The starting design was a nanobody set against a helical face of PhoP, the alkaline phosphatase synthesis transcriptional regulatory protein from Syntrophus.

Target sequence: MTQTGKLILVVDDDPNLRLLLAINLEKAGFKTLEASNGVKALQLLQDHKQDPVPDLIVTDAVMPLLDGYGLIREVRSEPAFSRIPLILLTGNDGGQPVENAIRPDSYQKKPFIFSDLLAKVENLLARV

Starting nanobody: EVQLVESGGGLVQAGGSLRLSCVASGIDLSMHLMAWYRQPPGNERDWVATIFEGRRAYADSVKGRFTVSRDNAKNTLYLQMNSLEPEDTATYYCWDVHNRIWGQGTLVTVSS

The predicted pose of the binder on its target:
């Protein structure tokens, strides 16, 4: 894959899923950053604002403090991050039209197998 | 039958150390995502540490003081706890994330 070395921010309050995703993405050739909620994700983005900025964000929808939709809104509102593609991991139940300000670039419905998520990551990174 | 058996808990003074063990049977522990959780008295279980394929992760409250490890030859998961504080008082459980199996727990009491 010509997309190796790209930096992916993984945001999930489940520490086990977060570690599993990070390891599997690293096995696929990506670098990863991890955050346990949207607030910590925003702090991490600010700390990397100069370089390197994450090339893609994978975030869970439901998290304490700042949830995935709140995180999308904040990312979209900041010019330094507004173009970063986002994948939202969702338990589904909303089947939800959302306003553009909080719309992810792709949804990954839970439960999922890693290869499905990886395909979405690769598709979004290939567009950029 | 998959079983996880914790041991090594006890009473320790603040600033002290303990090493907890979790012996697994019925699985190859090295192939599983394994975690330590703790349940303080009157509270819910809180995540402490996770180990998978050489990667380790820790809760902020224990980072720098606790170390998770495994011994593949003994099929045993460890939690080395240093610089213990009264707030670390809890029943500690090992958790096999893949099989969704808990151990029975081992009580750690840290006195001031």
């Amino acid at each position: 894959m010509t997309q190796t070395g790209k930096l992916i921010l993984v945001v999930d309050d489940d520490p086990n899923l977060r570690l599993l995703l990070a390891i599997n993405l690293e096995k696929a050739g990506f670098k990863t950053l991890e955050a346990s909620n949207g607030v910590k994700a925003l702090q991490l983005l600010q700390d990397h604002k100069q370089d390197p900025v994450p090339d893609l964000i994978v975030t869970d929808a439901v998290m304490p403090l700042l949830d995935g939709y709140g995180l999308i809104r904040e990312v979209r509102s900041e010019p330094a991050f507004s173009r970063i593609p986002l994948i939202l991991l969702t338990g589904n139940d909303g089947g939800q039209p959302v306003e553009n300000a909080i719309r992810p670039d792709s949804y990954q419905k839970k439960p999922f197998i890693f290869s499905d998520l990886l395909a979405k990551v690769e598709n979004l990174l290939a567009r950029v | 039958e998959v079983q996880l058996v914790e041991s090594g808990g006890g009473l320790v003074q603040a600033g002290g150390s303990l090493r907890l063990s979790c012996v697994a049977s019925g699985i190859d522990l090295s192939m599983h995502l394994m975690a330590w959780y703790r349940q303080p008295p009157g509270n819910e279980r809180d995540w402490v540490a996770t180990i998978f394929e050489g990667r380790r992760a820790y809760a902020d409250s224990v980072k720098g003081r606790f170390t998770v490890s495994r011994d593949n030859a003994k099929n045993t998961l460890y939690l080395q706890m240093n610089s213990l504080e009264p707030e670390d008082t809890a029943t500690y459980y090992c958790w096999d994330v893949h099989n969704r199996i808990w151990g029975q727990g081992t009580l750690v009491t840290v006195s001031s």

Residues are numbered sequentially along each chain, not by an antibody convention. All the structures and effects here came from computational predictions evaluated at the interface, and none was measured.

The nanobody's CDR2 covered the target's hydrophobic Leu19, Leu20 and Ile23, and formed salt bridges with Glu26, Lys27 and Glu34. Leu33 in CDR1 rested against the target's Asn16 and Leu20, and Val97 in CDR3 also met Asn16. The binder's Tyr37 and Thr50 hydrogen-bonded to that asparagine, while framework residues Trp47 and Asp60 met the target's Pro15 and Lys40, respectively.

Every mutation was made in the nanobody and judged against the baseline, the best design up to that point.

## R55E in CDR2

R55E was predicted to impair binding severely. Arg55 had lain across the target's Leu19 and Ile23 and paired with Glu26 and Glu34. With glutamate, no reliable binding arrangement emerged, probably because a negative charge now faced acidic neighbors. Arg55 stayed.

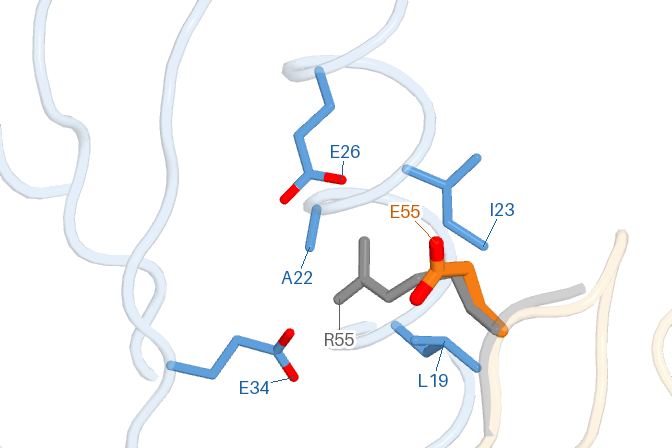
R55E overlaid on the earlier pose near Leu19, Ile23, Glu26 and Glu34, with the old side chain gray, the new one orange and target residues blue. Throughout, dashed lines are the polar contacts of just the one model drawn; the text counts only contacts that most of the models share.

## A57R in CDR2

A57R was predicted to improve binding. Alanine had made no consistent contact, whereas arginine lay against the target's Leu19 and formed a salt bridge with Glu34. Its long hydrocarbon stem and charged tip seemed well matched to a spot where hydrophobic surface adjoins an acid. This variant became the baseline.

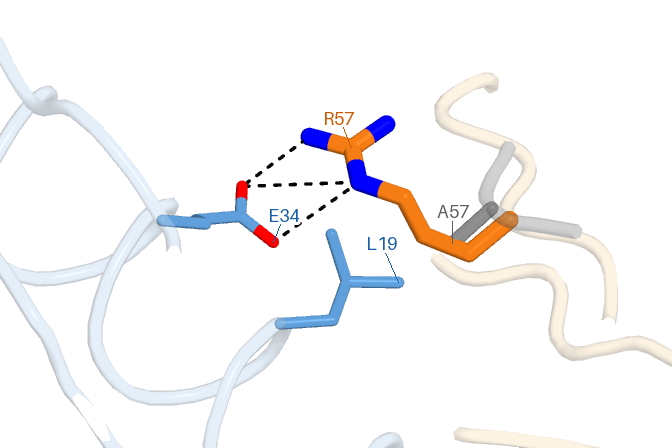
A57R with the target's Leu19 and Glu34.

## F52W in CDR2

The F52W variant was predicted to bind worse. Tryptophan covered the target's Leu20 and Ile23 just as phenylalanine had, so the contacts did not explain the loss. The larger ring may have fitted less comfortably. Phe52 was kept.

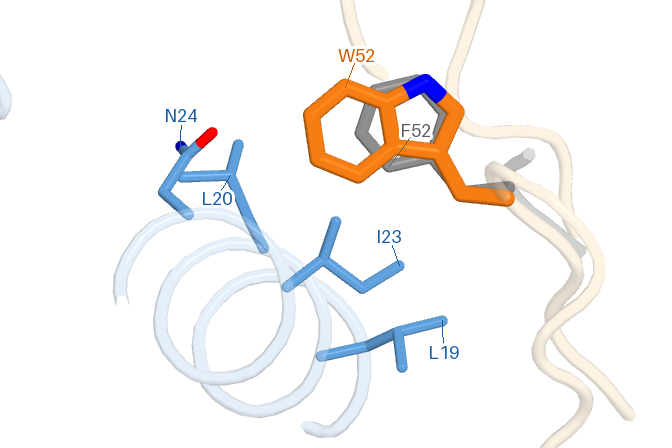
F52W beside the target's Leu19, Leu20, Ile23 and Asn24.

## L33G in CDR1

L33G left predicted binding essentially unchanged. Leucine had pressed against the target's Asn16 and Leu20, while glycine only grazed Leu20. Elsewhere, the binder's Val97 and His98 gained contact with Leu20 and its Glu53 with Ile23, although Asp60 lost its salt bridge to Lys40. These shifts may have balanced out. The baseline retained leucine.

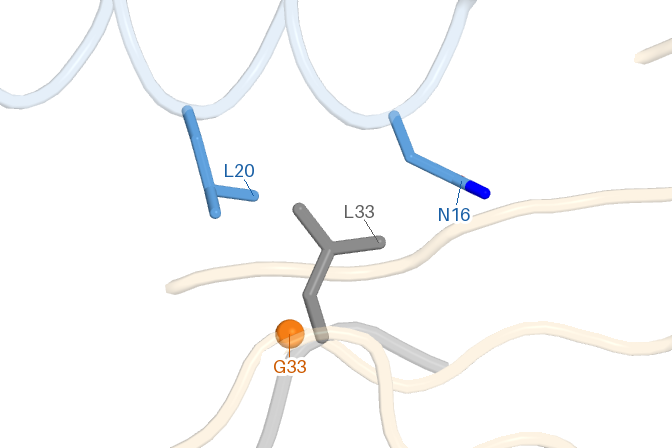
L33G with the target's Asn16 and Leu20.

## R55L in CDR2

With R55L, the nanobody was predicted to bind much worse. In this baseline, Arg55 covered the target's Leu19 and Ile23 and paired with Glu26. Leucine could offer hydrophobic surface but no charge, and the variant could not be placed with confidence. Avoiding repulsion was apparently not enough, so arginine remained.

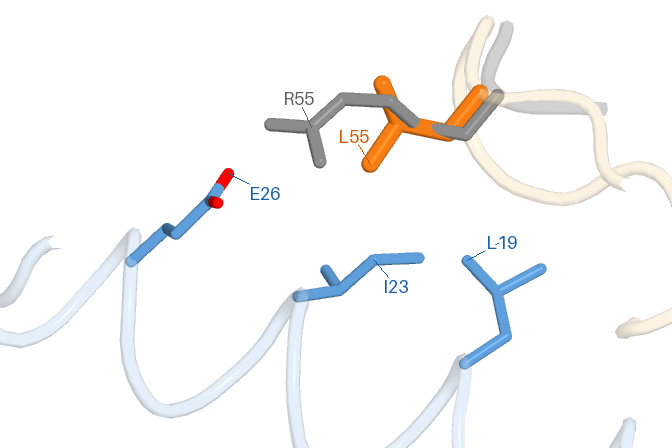
R55L near the target's Leu19, Ile23 and Glu26.

## E53R in CDR2

A large loss of binding was predicted for E53R. Glu53 had formed a salt bridge with the target's Lys27, and the variant had no dependable docked structure. Arginine would put a positive charge beside that lysine, plausibly turning attraction into repulsion. The mutation was dropped.

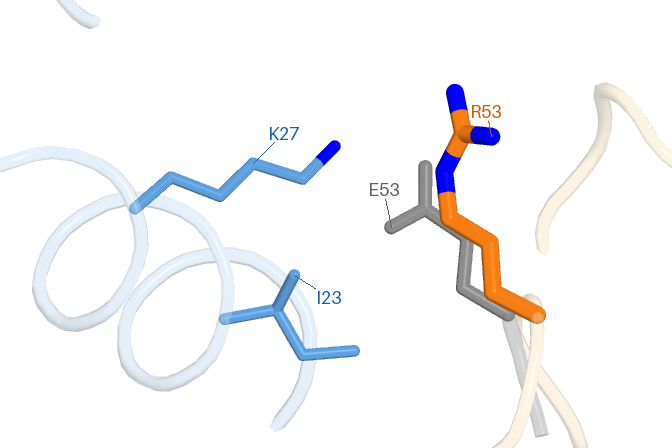
E53R superimposed on the earlier pose, with the target's Ile23 and Lys27.

## H98F in CDR3

The H98F variant was predicted to bind better. Histidine had no stable partner on the target, and phenylalanine just brushed Leu20. A less polar ring may have suited the edge of the hydrophobic patch, though so light a touch was only a partial explanation. Phe98 joined Arg57 in the baseline.

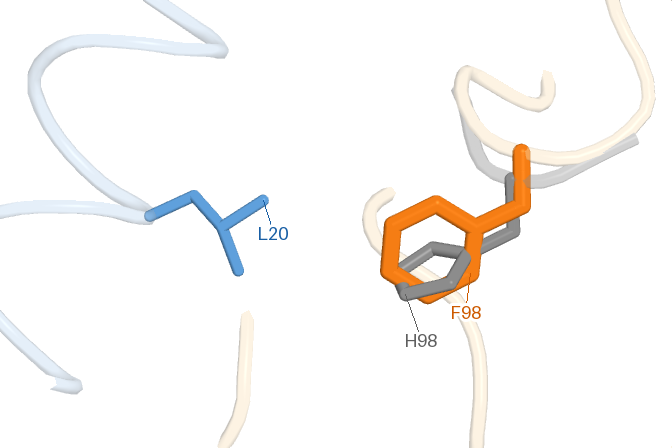
H98F next to the target's Leu20.

## L33Y in CDR1

L33Y was predicted to impair binding greatly. Leucine had nestled against the target's Asn16 and Leu20, but with tyrosine the complex had no trustworthy arrangement. A position that had tolerated glycine may have lacked room for a rigid ring and its hydroxyl. Leu33 stayed.

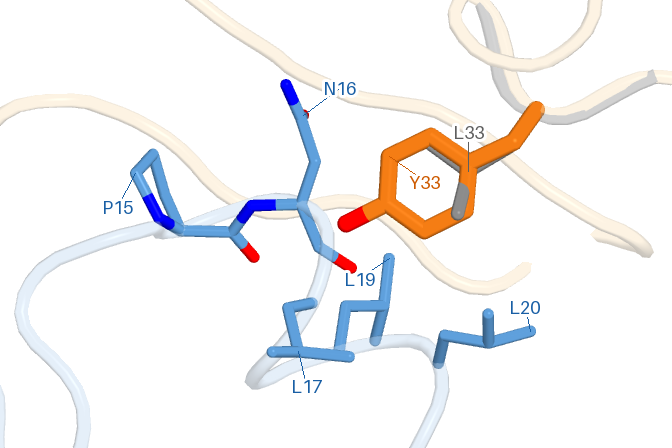
L33Y laid onto the earlier pose, among the target's Pro15, Asn16, Leu17, Leu19 and Leu20.

## R57Y in CDR2

R57Y gave a variant predicted to bind far worse. Arginine's contact with the target's Leu19 and its salt bridge to Glu34 disappeared. The nanobody adopted a different pose, with tyrosine against Ile23. The missing charge and the bulky ring could both have contributed to that move. Arg57 was retained.

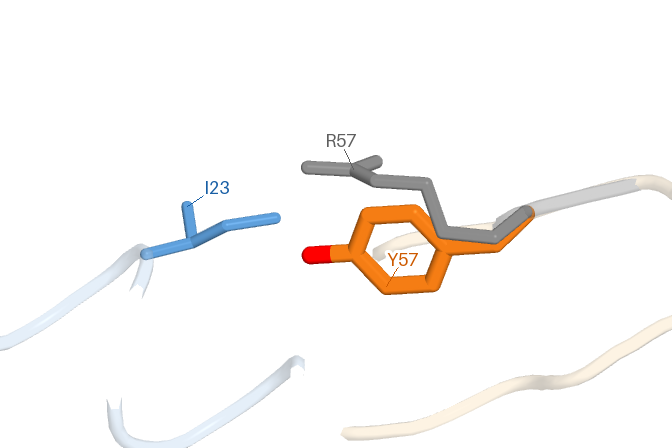
R57Y with the target's Ile23, the old binder overlaid on the new pose.

## V97F in CDR3

For V97F, the prediction was improved binding. Valine had rested only on the target's Asn16, while phenylalanine kept that contact and extended to Leu17. The longer side chain probably buried hydrophobic surface beyond valine's reach. The baseline now carried A57R/V97F/H98F.

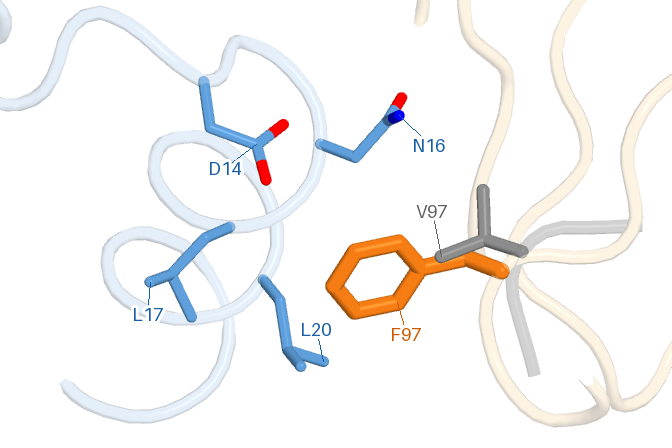
V97F with the target's Asp14, Asn16, Leu17 and Leu20.

## F52K in CDR2

F52K was predicted to impair binding sharply. Phenylalanine had covered the target's Leu20 and Ile23, and lysine left the nanobody's placement uncertain. Burying a charge against those nonpolar side chains would likely be costly. The baseline kept its ring.

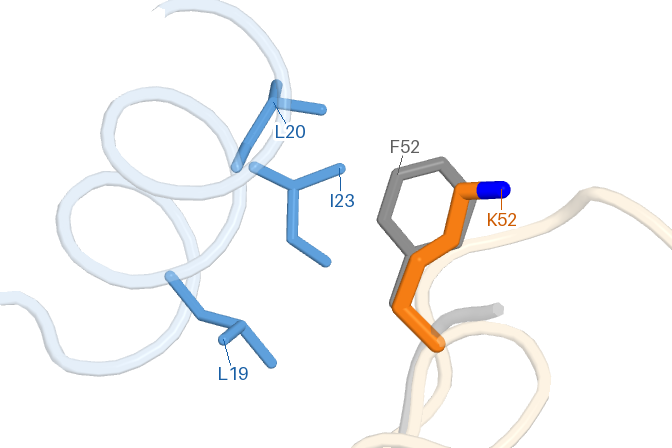
F52K superimposed on the earlier pose, near the target's Leu19, Leu20 and Ile23.

## F97L in CDR3

The F97L variant was predicted to bind worse. Phenylalanine had sat firmly against the target's Asn16 and Leu17, whereas leucine only skimmed Asn16 and Leu20. Like valine, it missed Leu17, suggesting that reach and shape mattered beyond hydrophobicity alone. Phe97 remained.

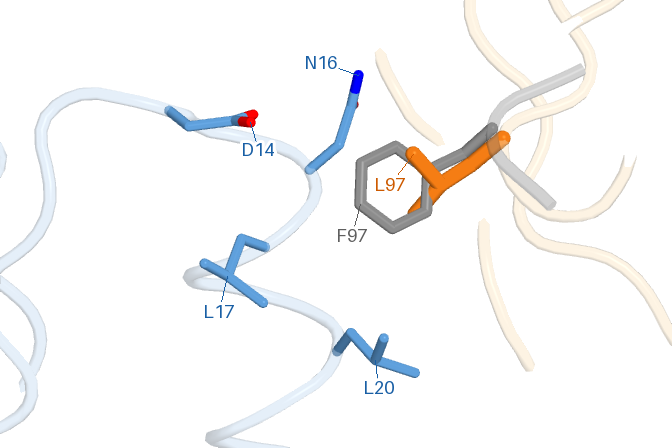
F97L beside the target's Asp14, Asn16, Leu17 and Leu20.

## R57G in CDR2

R57G was predicted to impair binding. Glycine could replace neither arginine's packing against the target's Leu19 nor its pairing with Glu34, and made no lasting contact. This echoed the original alanine and supported the idea that arginine's own interactions were useful. The mutation was not adopted.

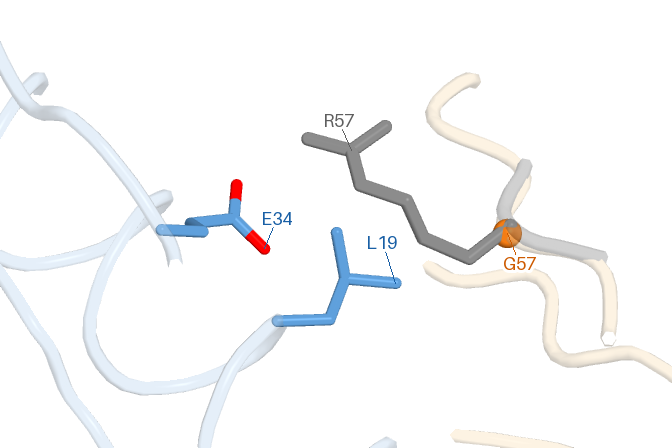
R57G with the target's Leu19 and Glu34.

## F52N in CDR2

With F52N, predicted binding was much worse. The variant gave up the ring that covered the target's Leu20 and Ile23, and no convincing pose emerged. Asparagine is small and polar but uncharged, so the patch seemed to need nonpolar cover, beyond the mere absence of charge. Phe52 stayed.

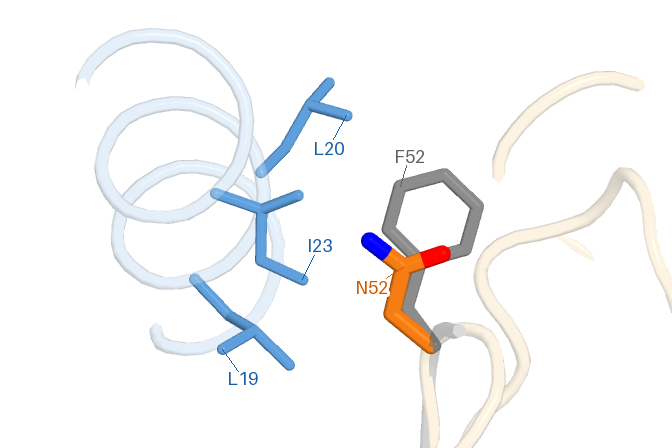
F52N overlaid on the earlier pose, with the target's Leu19, Leu20 and Ile23.

## W95G in CDR3

W95G was predicted to make the nanobody bind worse. Tryptophan had made only glancing contact with the target's Asn16, and glycine made no steady contact at all. That small difference hardly explained the result, and the ring may also have supported neighboring binder residues. Trp95 was kept.

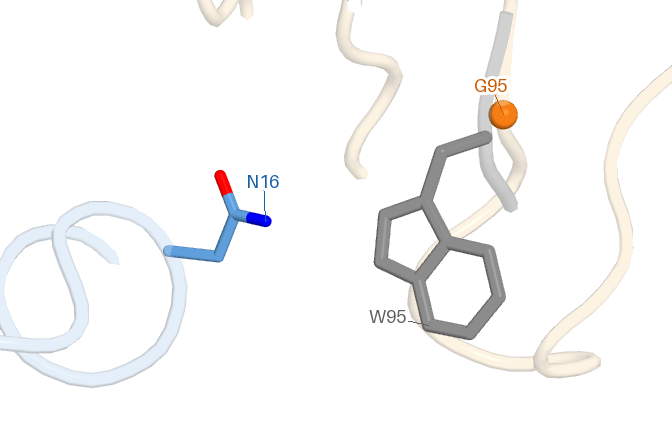
W95G near the target's Asn16.

## L33Q in CDR1

The L33Q variant was predicted to bind far worse. Glutamine still lay against the target's Asn16 and added a hydrogen bond to its backbone, but lost leucine's contact with Leu20. Since glycine had been tolerated earlier, lost packing alone seemed an unlikely cause. A polar amide beside the hydrophobic patch may have cost more than the new bond repaid. Leucine remained.

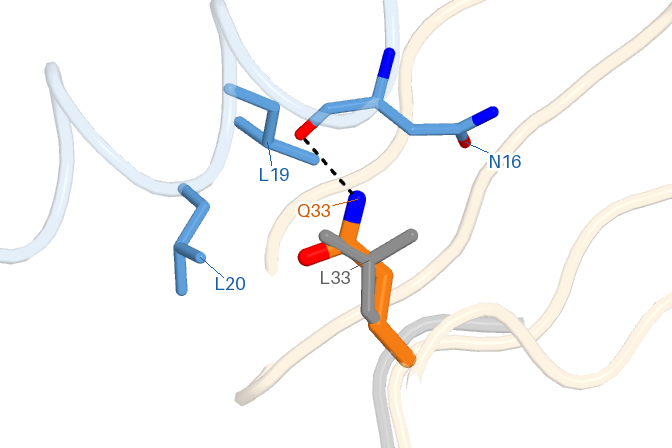
L33Q with the target's Asn16, Leu19 and Leu20.

## L33F in CDR1

L33F was predicted to impair binding heavily. Phenylalanine kept leucine's contacts with the target's Asn16 and Leu20 and added Leu19. However, the binder's Phe97 lost Leu17, and Phe98, which by now packed against Leu20, lost that contact. The extra bulk may have pushed CDR3 away, consistent with the tyrosine result. The baseline stood.

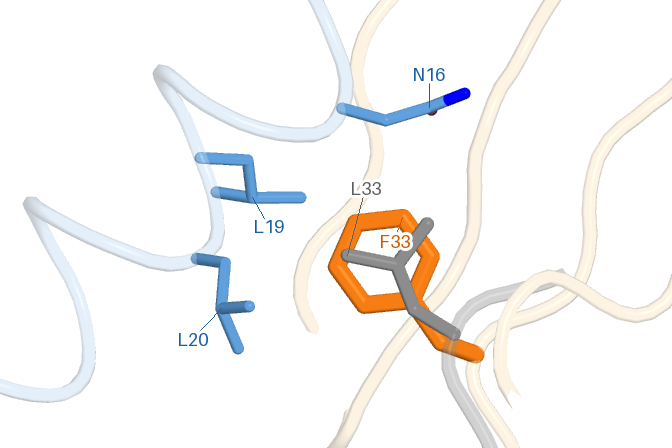
L33F beside the target's Asn16, Leu19 and Leu20.

## F98V in CDR3

For F98V, the nanobody was predicted to bind worse. Phenylalanine had rested on the target's Leu20, while valine found no consistent partner, probably because it was too short. Together with the original histidine, this suggested a need for both reach and nonpolar character. Phe98 was retained.

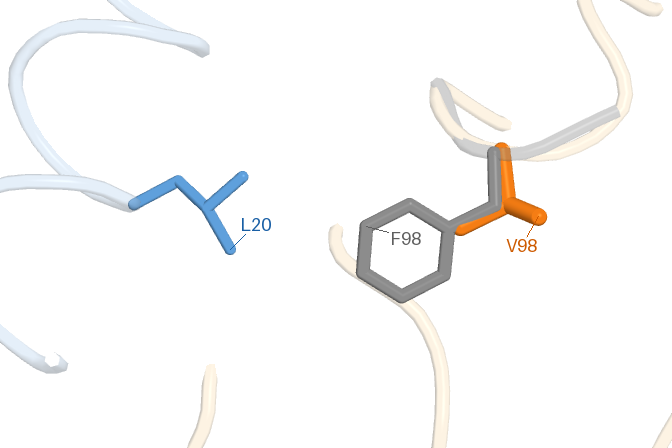
F98V with the target's Leu20.

## The resulting design

The best design overall carried A57R/V97F/H98F. It had a confidently modelled interface and was predicted to bind far better than the starting nanobody.

Final nanobody: EVQLVESGGGLVQAGGSLRLSCVASGIDLSMHLMAWYRQPPGNERDWVATIFEGRRRYADSVKGRFTVSRDNAKNTLYLQMNSLEPEDTATYYCWDFFNRIWGQGTLVTVSS

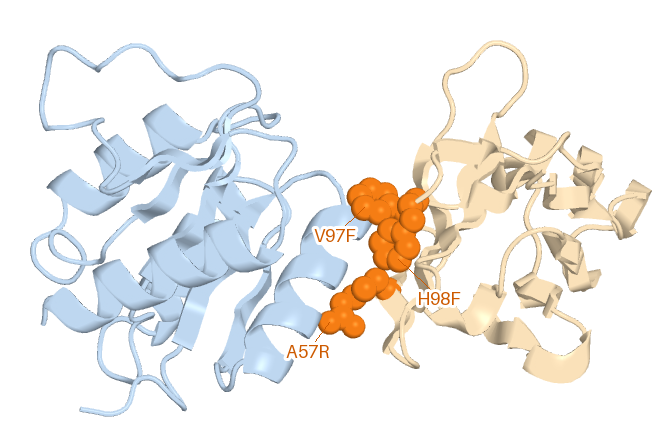
The whole final complex, with the target pale blue, the binder pale orange and the side chains that differ from the start as orange spheres.

## What the target favored

The predictions favored well-fitted nonpolar cover for the target's helical face. On the binder, that meant phenylalanine at 52 over Leu20 and Ile23, at 97 against Asn16 and Leu17, and at 98 against Leu20. Tryptophan at 95 was worth keeping despite its light contact. Binder position 33 accepted leucine or glycine, but neither an aromatic ring nor glutamine.

Around that patch, the predictions favored complementary charges on side chains that could also pack. The binder's Glu53 paired with Lys27 and Arg55 with Glu26, both resting on Ile23, while Arg57 paired with Glu34 and covered Leu19. The binder's Tyr37, Trp47, Thr50 and Asp60 still met Asn16, Pro15 and Lys40, but were never varied, so their importance was untested.

The changes to avoid, by these predictions, were reversing or removing the CDR2 charges, putting polar side chains on the hydrophobic patch, shortening the CDR3 aromatics, and adding bulk at binder positions 33 or 52.